Recognition of carbonyl reductase family member 4 by an antibody Fv

Target sequence: MSKVCAVFGGSRGIGQAVAQLLAQKGYCVAVIARNLDRAQATVDGLGAGHLALSCDITKEEAIQKTFKEIENKLGHISCLVNAAGINRIRPQGQEKQKTWNQD

Starting Fv: VH: QVQLQQSGSELVRPGASVKLSCKASGYTFTGSDVHWVKQRPGQGLEWIGTIDELTGFTYYDEKFKNKATLTVDTSSSTAFMQLSSLTSEDSAVYFCTRLIFYRPRRTRELYWGQGTLVTVSA VL: QAVVTQESALTTSPGETVTLTCRSSTGAVKASHYANWVQEKPDHFFTGLIGDTSNRMPGVPARFSGSLIGHKAALTITGAQTEDESVYFCALQRNRRLVFGGGTKLTVL

Predicted complex (target, then binder):
């Protein structure tokens, strides 16, 4: 079963390129952005089995709900890519064992 | 086996409200996307809206955002749709569907309830 | 606003191969749209046939298959039977929304 990677800021720029590379390497990718349409556009280019999500990363509750949704729909998150430029992105209950740059 | 059981038919007066239910069984985790769908006689299927069973987030088609209200009770695996200010245009069969994410294969399978007939008396 | 288009009606005969198509107004149908095919039987009885473009739902006969062909989603019935006469809908998922085609009435003579 493919490992799951969450890519915040994955709708454009470096985040989009990382999401594309991770999908090519066989990862199951959750692409998170403020604009769901843009996140979905990235996922459309990745093929099936990936997930587009919107999240207001200025809101801690939104970030934690996003992690719960990814784990429910895709499974355990093995890596986190933060291309959104905010240091507040981390999963609840796993923050002791993860870093923001686990690539 | 996933099964969706919808509430029984409704006969209601114009201007009233009705609350339809959809109970799921046969799977062991929450987190399905619950879609509600309208079918009028001789017409196709119209998507009304979606509720994420885990988060409670709702998404509505513009035509229905002031007509339908979607909720869930995750403890009973039951989704609800309330239709308000009923008119004859609301007479239809209403379906719940669940898009179930099977994590081991990450497949997305759409399951259908049996439908609930709503008749708004003229 | 996306519009999903299907043939309004198709006619086939027992034993023939028939293909129903599902096109999107916003562009090519892709795997990320998770095309679903559902069959409507009398009395508004809906049964899922195909999920995730090509994944046959449990209990669905092997003569039903799904694919992406020419920028469309396709449902192919290989060796149609008289019991296959019904209305078939495709559904595309995008942005947590579900968009249905208008349905194809399949007649098997």
């Amino acid at each position: 079963m493919s490992k799951v990677c969450a890519v915040f800021g994955g709708s454009r720029g470096i985040g989009q390129a990382v999401a594309q590379l991770l999908a090519q390497k066989g990862y199951c990718v959750a692409v998170i952005a403020r604009n769901l349409d843009r996140a979905q556009a990235t996922v459309d280019g990745l093929g099936a089995g990936h997930l587009a999500l919107s999240c207001d990363i200025t809101k801690e509750e939104a970030i934690q709900k996003t992690f719960k949704e990814i784990e429910n729909k895709l499974g355990h998150i093995s890596c986190l890519v933060n291309a959104a430029g905010i240091n507040r992105i981390r999963p609840q209950g796993q923050e002791k064992q993860k870093t923001w740059n686990q690539d | 086996q996933v099964q969706l059981q919808q509430s029984g038919s409704e006969l209601v007066r114009p201007g009233a409200s009705v609350k339809l239910s959809c109970k799921a069984s046969g799977y062991t985790f929450t987190g399905s996307d619950v879609h509600w769908v309208k079918q009028r006689p001789g017409q196709g299927l119209e998507w009304i809206g979606t509720i994420d069973e885990l988060t409670g987030f709702t998404y509505y088609d513009e035509k229905f955002k002031n007509k339908a209200t979607l909720t869930v009770d995750t403890s009973s695996s039951t989704a609800f749709m309330q239709l308000s200010s009923l008119t004859s245009e609301d007479s239809a069969v209403y379906f719940c569907t669940r898009l179930i994410f099977y994590r081991p294969r990450r497949t997305r399978e759409l399951y259908w309830g049996q439908g609930t007939l709503v008749t708004v008396s003229a | 606003q996306a519009v999903v288009t299907q043939e309004s009606a198709l006619t086939t005969s027992p034993g023939e191969t028939v293909t129903l198509t599902c096109r999107s107004s916003t562009g090519a149908v892709k795997a990320s749209h998770y095309a679903n095919w559902v069959q409507e039987k009398p009395d508004h009885f809906f049964t899922g046939l195909i999920g995730d473009t090509s994944n046959r739902m449990p209990g669905v006969p092997a003569r039903f298959s799904g694919s992406l062909i020419g920028h469309k989603a396709a449902l192919t019935i290989t060796g149609a039977q008289t019991e296959d006469e019904s209305v078939y809908f495709c559904a595309l998922q995008r942005n947590r929304r579900l968009v249905f085609g208008g349905g194809t009435k399949l007649t098997v003579l």

The target was carbonyl reductase family member 4 from Sauria, possibly only one domain of it. Its site included an acidic helical stretch from L36 to D44, a loop from G47 to H50, and a helical stretch of mixed charge from K65 to L74, with M1, S2 and C28 nearby. Initially the heavy chain (HC) gathered around target K73, which formed salt bridges with HC D33 and D52, while the light chain (LC) mainly covered the acidic helix and the loop.

Numbering is sequential along each chain, and binder residues are marked HC or LC. All structures and binding effects here were computed and would need to be confirmed by experiment.

The first step introduced HC F57N in CDR-H2, where the phenylalanine had grazed target K65. The design ranked better than the start and became the running best. The asparagine lightly touched target K65 and E69, and its polar amide probably suited these charged neighbours more than an aromatic ring did.

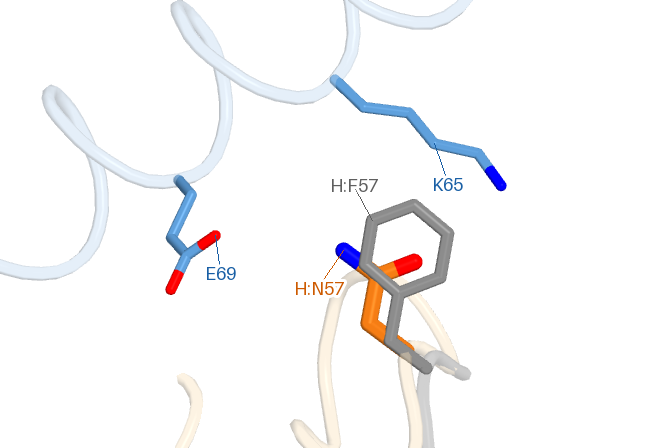
HC F57N beside target K65 and E69, with the old side chain gray, the new one orange and target residues blue. Dashes in these pictures mark polar contacts in a single prediction; a bond that most other predictions lack is treated as absent in the text.

Next, HC T30S was paired with HC Y59N. The threonine, in CDR-H1, had a backbone hydrogen bond with target N72, and the tyrosine brushed target L36. The ranking hardly moved, and neither mutation was kept. The serine only grazed target N72 and the asparagine made no lasting contact, suggesting that the original interactions contributed little.

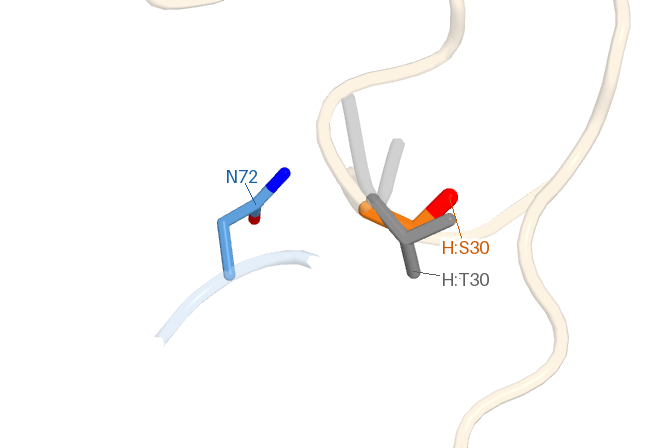
HC T30S near target N72.

HC T30N then replaced the same threonine, bonded to target N72, on its own. The calculation was essentially indifferent, so threonine stayed. Asparagine preserved the backbone hydrogen bond, consistent with a position where the side chain mattered little.

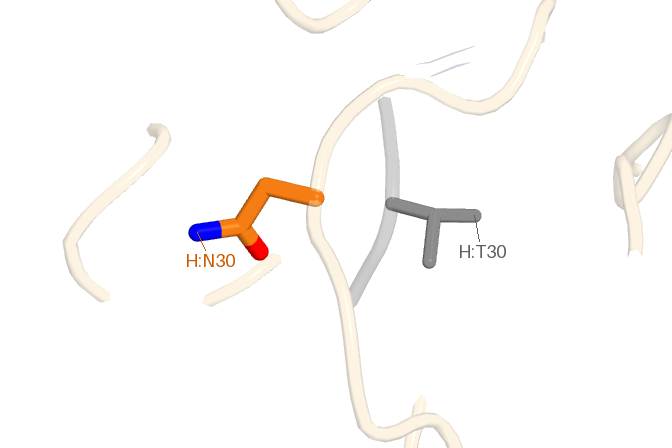
HC T30N, with the old binder overlaid on the new pose and no target residue close enough to draw.

The following step combined HC R106M with LC N95Q. The CDR-H3 arginine had hydrogen-bonded to the backbone of target S2 and L74 while resting against C28 and L74. The CDR-L3 asparagine had bonded to target D37 and touched Q40. The pair ranked worse and was dropped. The variant could not be placed reliably on the target, so no contacts were available to explain the loss.

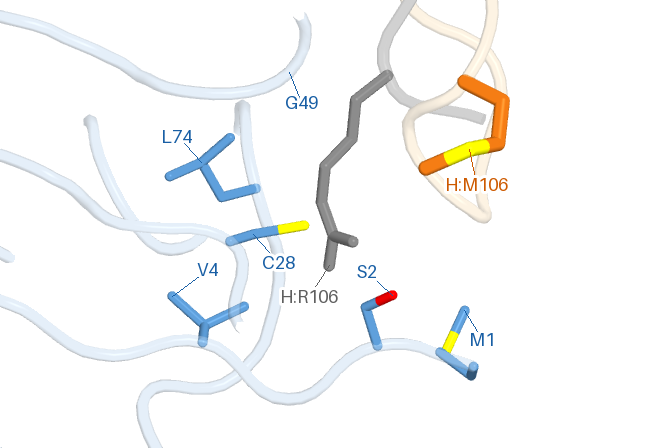
HC R106M with target S2, C28, L74 and their neighbours.

HC R108W exchanged a CDR-H3 arginine that had hydrogen-bonded to the backbone of target H50. It was disfavored by the calculation. The tryptophan lay against target L51 and K73, and HC L54 and F101 gained contacts, but HC R106 lost its bond to target L74 and LC Y34 lost its hold on target A48 and G49. The bulky ring may have disturbed neighbouring interactions worth more than the added packing.

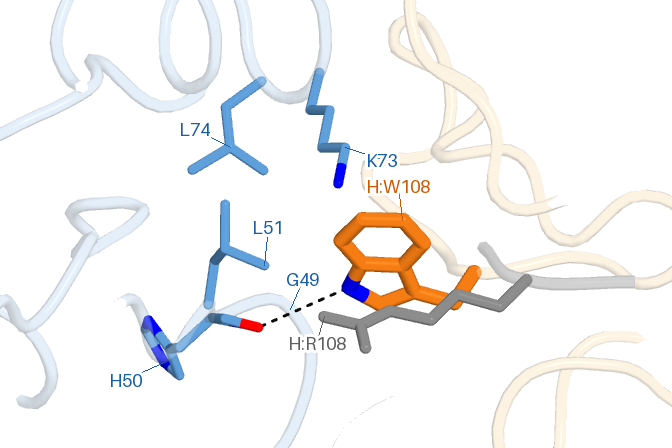
HC R108W among target H50, L51 and K73.

HC N57L and HC R106Q came together, replacing the asparagine near target K65 and E69 and the arginine bonded to target S2 and L74. This variant was expected to be a weaker binder. The leucine only skimmed target E69, and the glutamine touched target C28 without the backbone bonds. Glutamine's shorter reach was a plausible cause, although the leucine may have contributed.

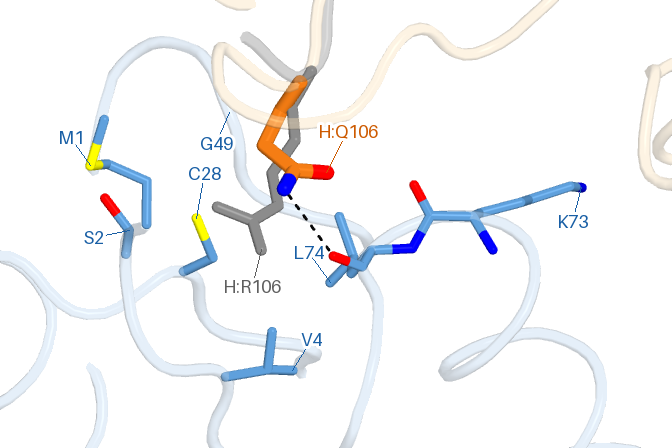
HC R106Q near target S2, C28 and L74.

LC N95D altered the asparagine that had hydrogen-bonded to target D37 and leaned on Q40. The mutation was computed to be unfavorable. Aspartate still touched both residues, but the hydrogen bond gave way to a close approach of negative charges. That repulsion probably outweighed the packing gained by LC K30 and S32.

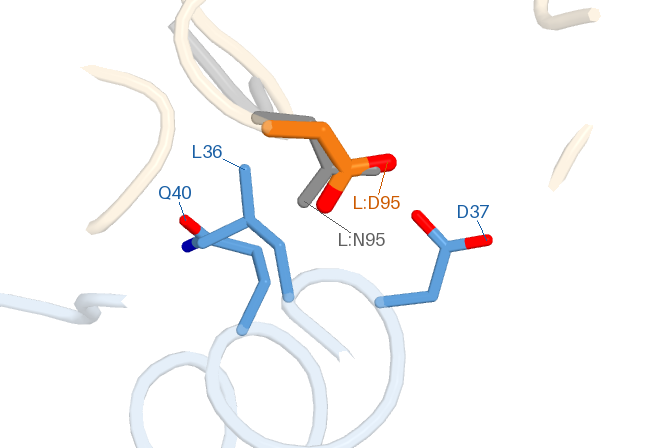
LC N95D facing target L36, D37 and Q40.

In CDR-H1, HC G31E added a side chain where glycine had made glancing contact with target N72 and K73. It ranked worse. The glutamate settled against target N72, a contact that did not explain the decline.

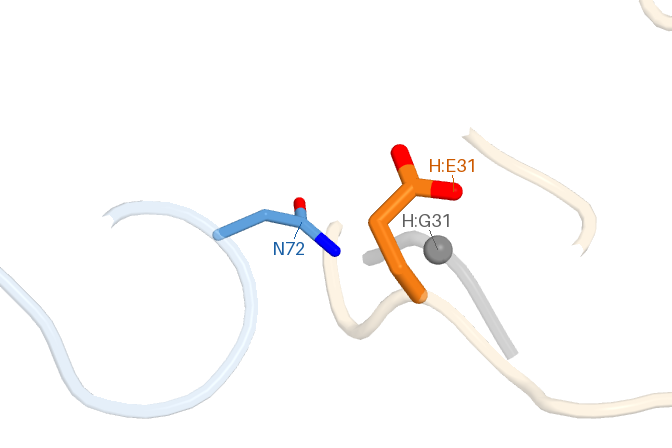
HC G31E beside target N72.

LC K30S shortened a CDR-L1 lysine that only brushed target D44 in the running best. The result ranked about level and was not carried forward. Serine had no persistent contact, so the lysine's proximity to an opposite charge had apparently been worth little.

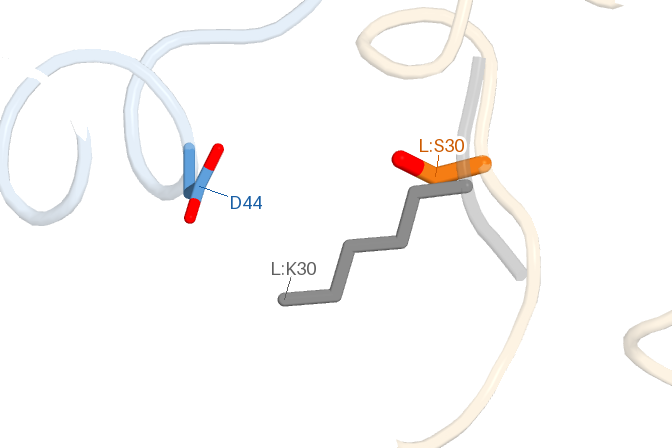
LC K30S near target D44.

HC L54S was then tried with HC R106W. The CDR-H2 leucine had rested on target K68 and N72, while the arginine held the backbone of target S2 and L74. The calculation disfavored the combination. Serine retained only target N72, and tryptophan covered target C28 and L74 without hydrogen bonds. Either loss could have been responsible, and new packing elsewhere evidently did not compensate.

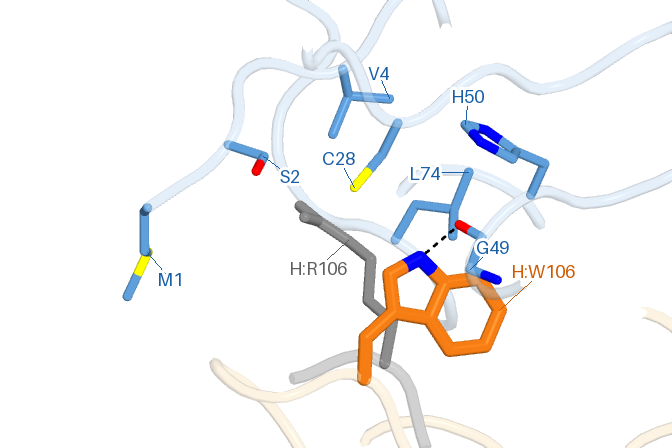
HC R106W with target S2, C28 and L74.

Another step joined HC R103K to LC L98W. The CDR-H3 arginine had bonded to the backbone of target E71 and touched K73, whereas the leucine had no stable target contact. The pair was computed to be favorable, and both mutations entered the running best. Lysine bonded to the backbone of target E71 and N72 and lay along N72, K73 and L74. HC R106 gained contact with target M1, although HC R108 lost its bond to target H50 and LC Y34 its packing with target A48. An ammonium group plausibly suited the exposed carbonyls at the helix end, but an indirect effect of the tryptophan, which stayed off the target, could not be excluded.

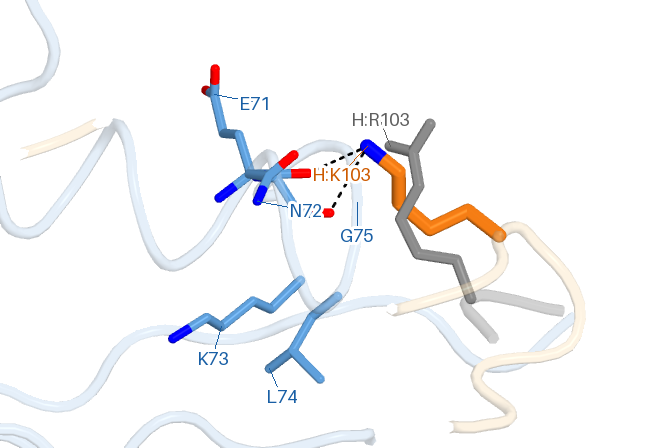
HC R103K alongside target E71 through G75.

HC F101W and LC R94Y replaced a CDR-H3 phenylalanine lying against target K73 and a CDR-L3 arginine that touched target Q40 and formed a salt bridge with D44. The design ranked far worse. Tryptophan still met target K73, but tyrosine made no sustained contact, and HC K103 lost its bond to target E71. The missing salt bridge was a likely contributor, though its effect was not isolated.

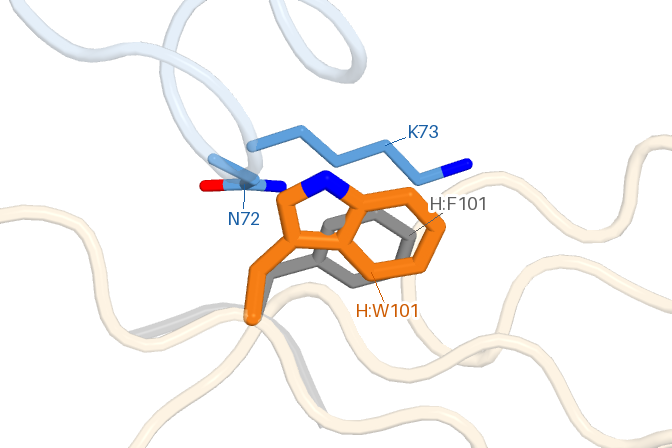
HC F101W beside target N72 and K73.

HC F101I changed only the phenylalanine resting on target K73. A weaker binder was expected from this mutation. Isoleucine kept that contact, while HC R106 slipped away from target M1. A flat phenyl ring may have fitted the lysine's hydrocarbon stem better than a branched chain, but the contacts left this uncertain.

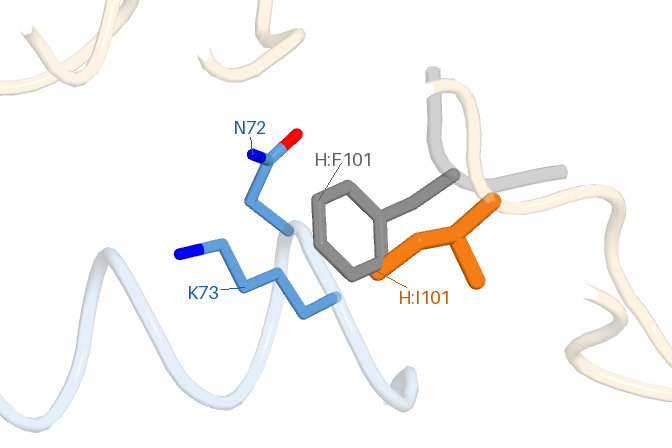
HC F101I beside target N72 and K73.

HC L54I with HC R106Y revisited the leucine on target K68 and N72 and the arginine bonded to target S2 and L74. Together they were computed to be unfavorable. Isoleucine preserved the leucine's contacts, whereas tyrosine lay against target G49 and L74 without the backbone bonds, making it the likelier, though unproven, cause.

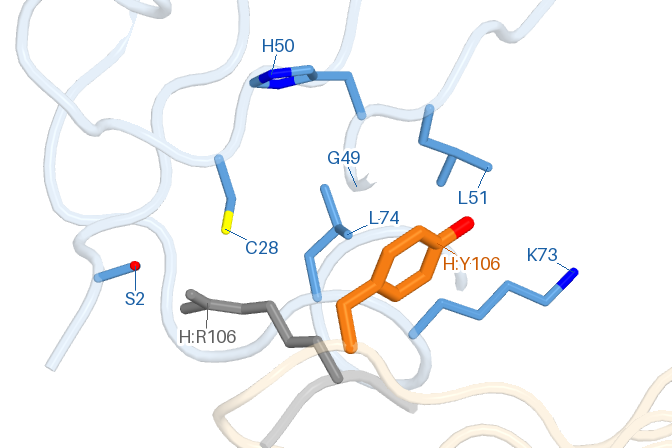
HC R106Y among target S2, C28, G49 and L74.

HC L54V changed that leucine again, now alongside LC R96Y. The CDR-L3 arginine had bonded to the backbone of target A52 and formed a salt bridge with E69, but also sat near the positive K73. This design ranked far better and became the running best. Valine touched target K68, while tyrosine lay against target L36 and E69 and hydrogen-bonded to the latter. LC R94 gained a salt bridge to target D37. Meanwhile, the bonds from LC N95 to target D37 and from HC K103 to target E71 disappeared, as did the contact of HC R106 with target M1. Tyrosine may have relieved charge repulsion while still engaging the glutamate, although the valine's share remained unknown.

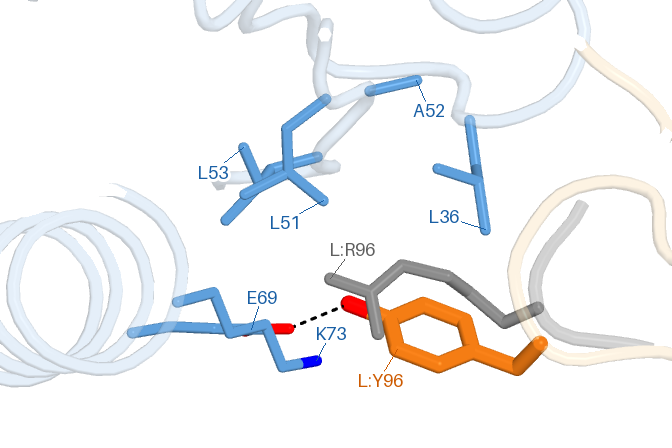
LC R96Y among target L36, A52, E69 and K73.

In CDR-L1, LC S32V replaced a serine in loose contact with target V43, D44, G47 and A48. It was favored by the calculation and kept. Valine fitted against target V43, D44 and G47, probably filling the junction of helix and loop more completely. The gain came even though LC Y34 lost its bond to target H50 and LC R94 its bridge to target D37.

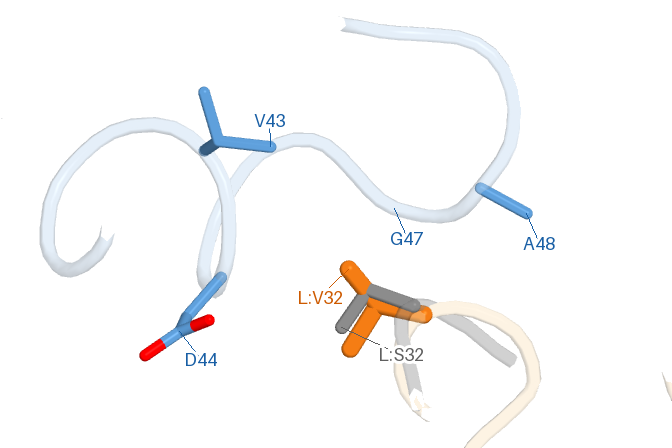
LC S32V near target V43, D44, G47 and A48.

HC R106I, made alone, replaced the arginine that bonded to the backbone of target S2 and L74 and rested on C28. The variant was expected to be a far weaker binder and was discarded. Isoleucine touched target L51 and L74, while LC V32 lost its packing with target V43 and LC Y96 with target E69. A short nonpolar side chain apparently could not replace arginine's reach and hydrogen-bond donors.

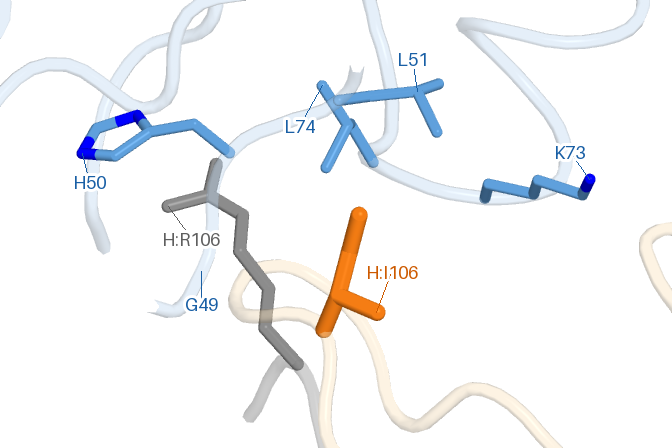
HC R106I near target L51 and L74, with the old binder overlaid on the new pose.

The best design overall carried HC L54V, F57N and R103K with LC S32V, R96Y and L98W. It ranked far better than the start, and its interface was predicted with confidence.

Final Fv: VH: QVQLQQSGSELVRPGASVKLSCKASGYTFTGSDVHWVKQRPGQGLEWIGTIDEVTGNTYYDEKFKNKATLTVDTSSSTAFMQLSSLTSEDSAVYFCTRLIFYKPRRTRELYWGQGTLVTVSA VL: QAVVTQESALTTSPGETVTLTCRSSTGAVKAVHYANWVQEKPDHFFTGLIGDTSNRMPGVPARFSGSLIGHKAALTITGAQTEDESVYFCALQRNYRWVFGGGTKLTVL

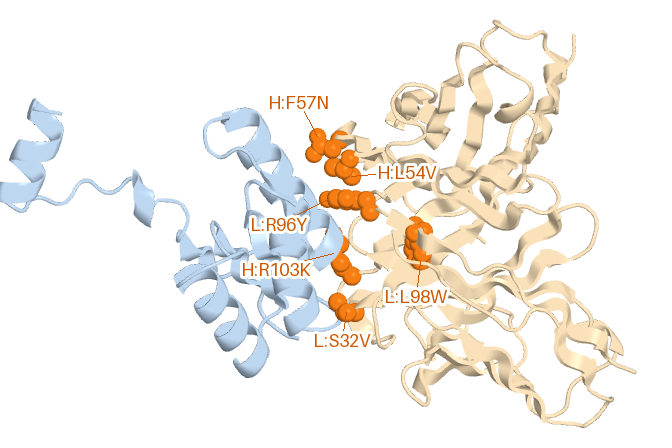
The final complex, with the target pale blue, the binder pale orange and side chains that differ from the start as orange spheres.

The predictions favored a binder that surrounded target K73 with the acids HC D33 and D52 and the phenyl ring of HC F101, and that offered long, positive donors to nearby backbone carbonyls. Arginine at HC 106 was the clearest preference, since every variant lacking it ranked lower. On the light chain, the favored pattern was a compact hydrophobe at LC 32, LC Y34 against the target loop, arginine at LC 94 facing target D44, and neutral asparagine at LC 95. A small polar residue suited HC 57. Lysine at HC 103 was favored together with tryptophan at LC 98, and tyrosine at LC 96 together with valine at HC 54, while HC 30 and LC 30 tolerated the changes tried. The calculations argued against acids at LC 95 or HC 31, tryptophan at HC 108, and trading the backbone hydrogen bonds of HC R106 for hydrophobic bulk.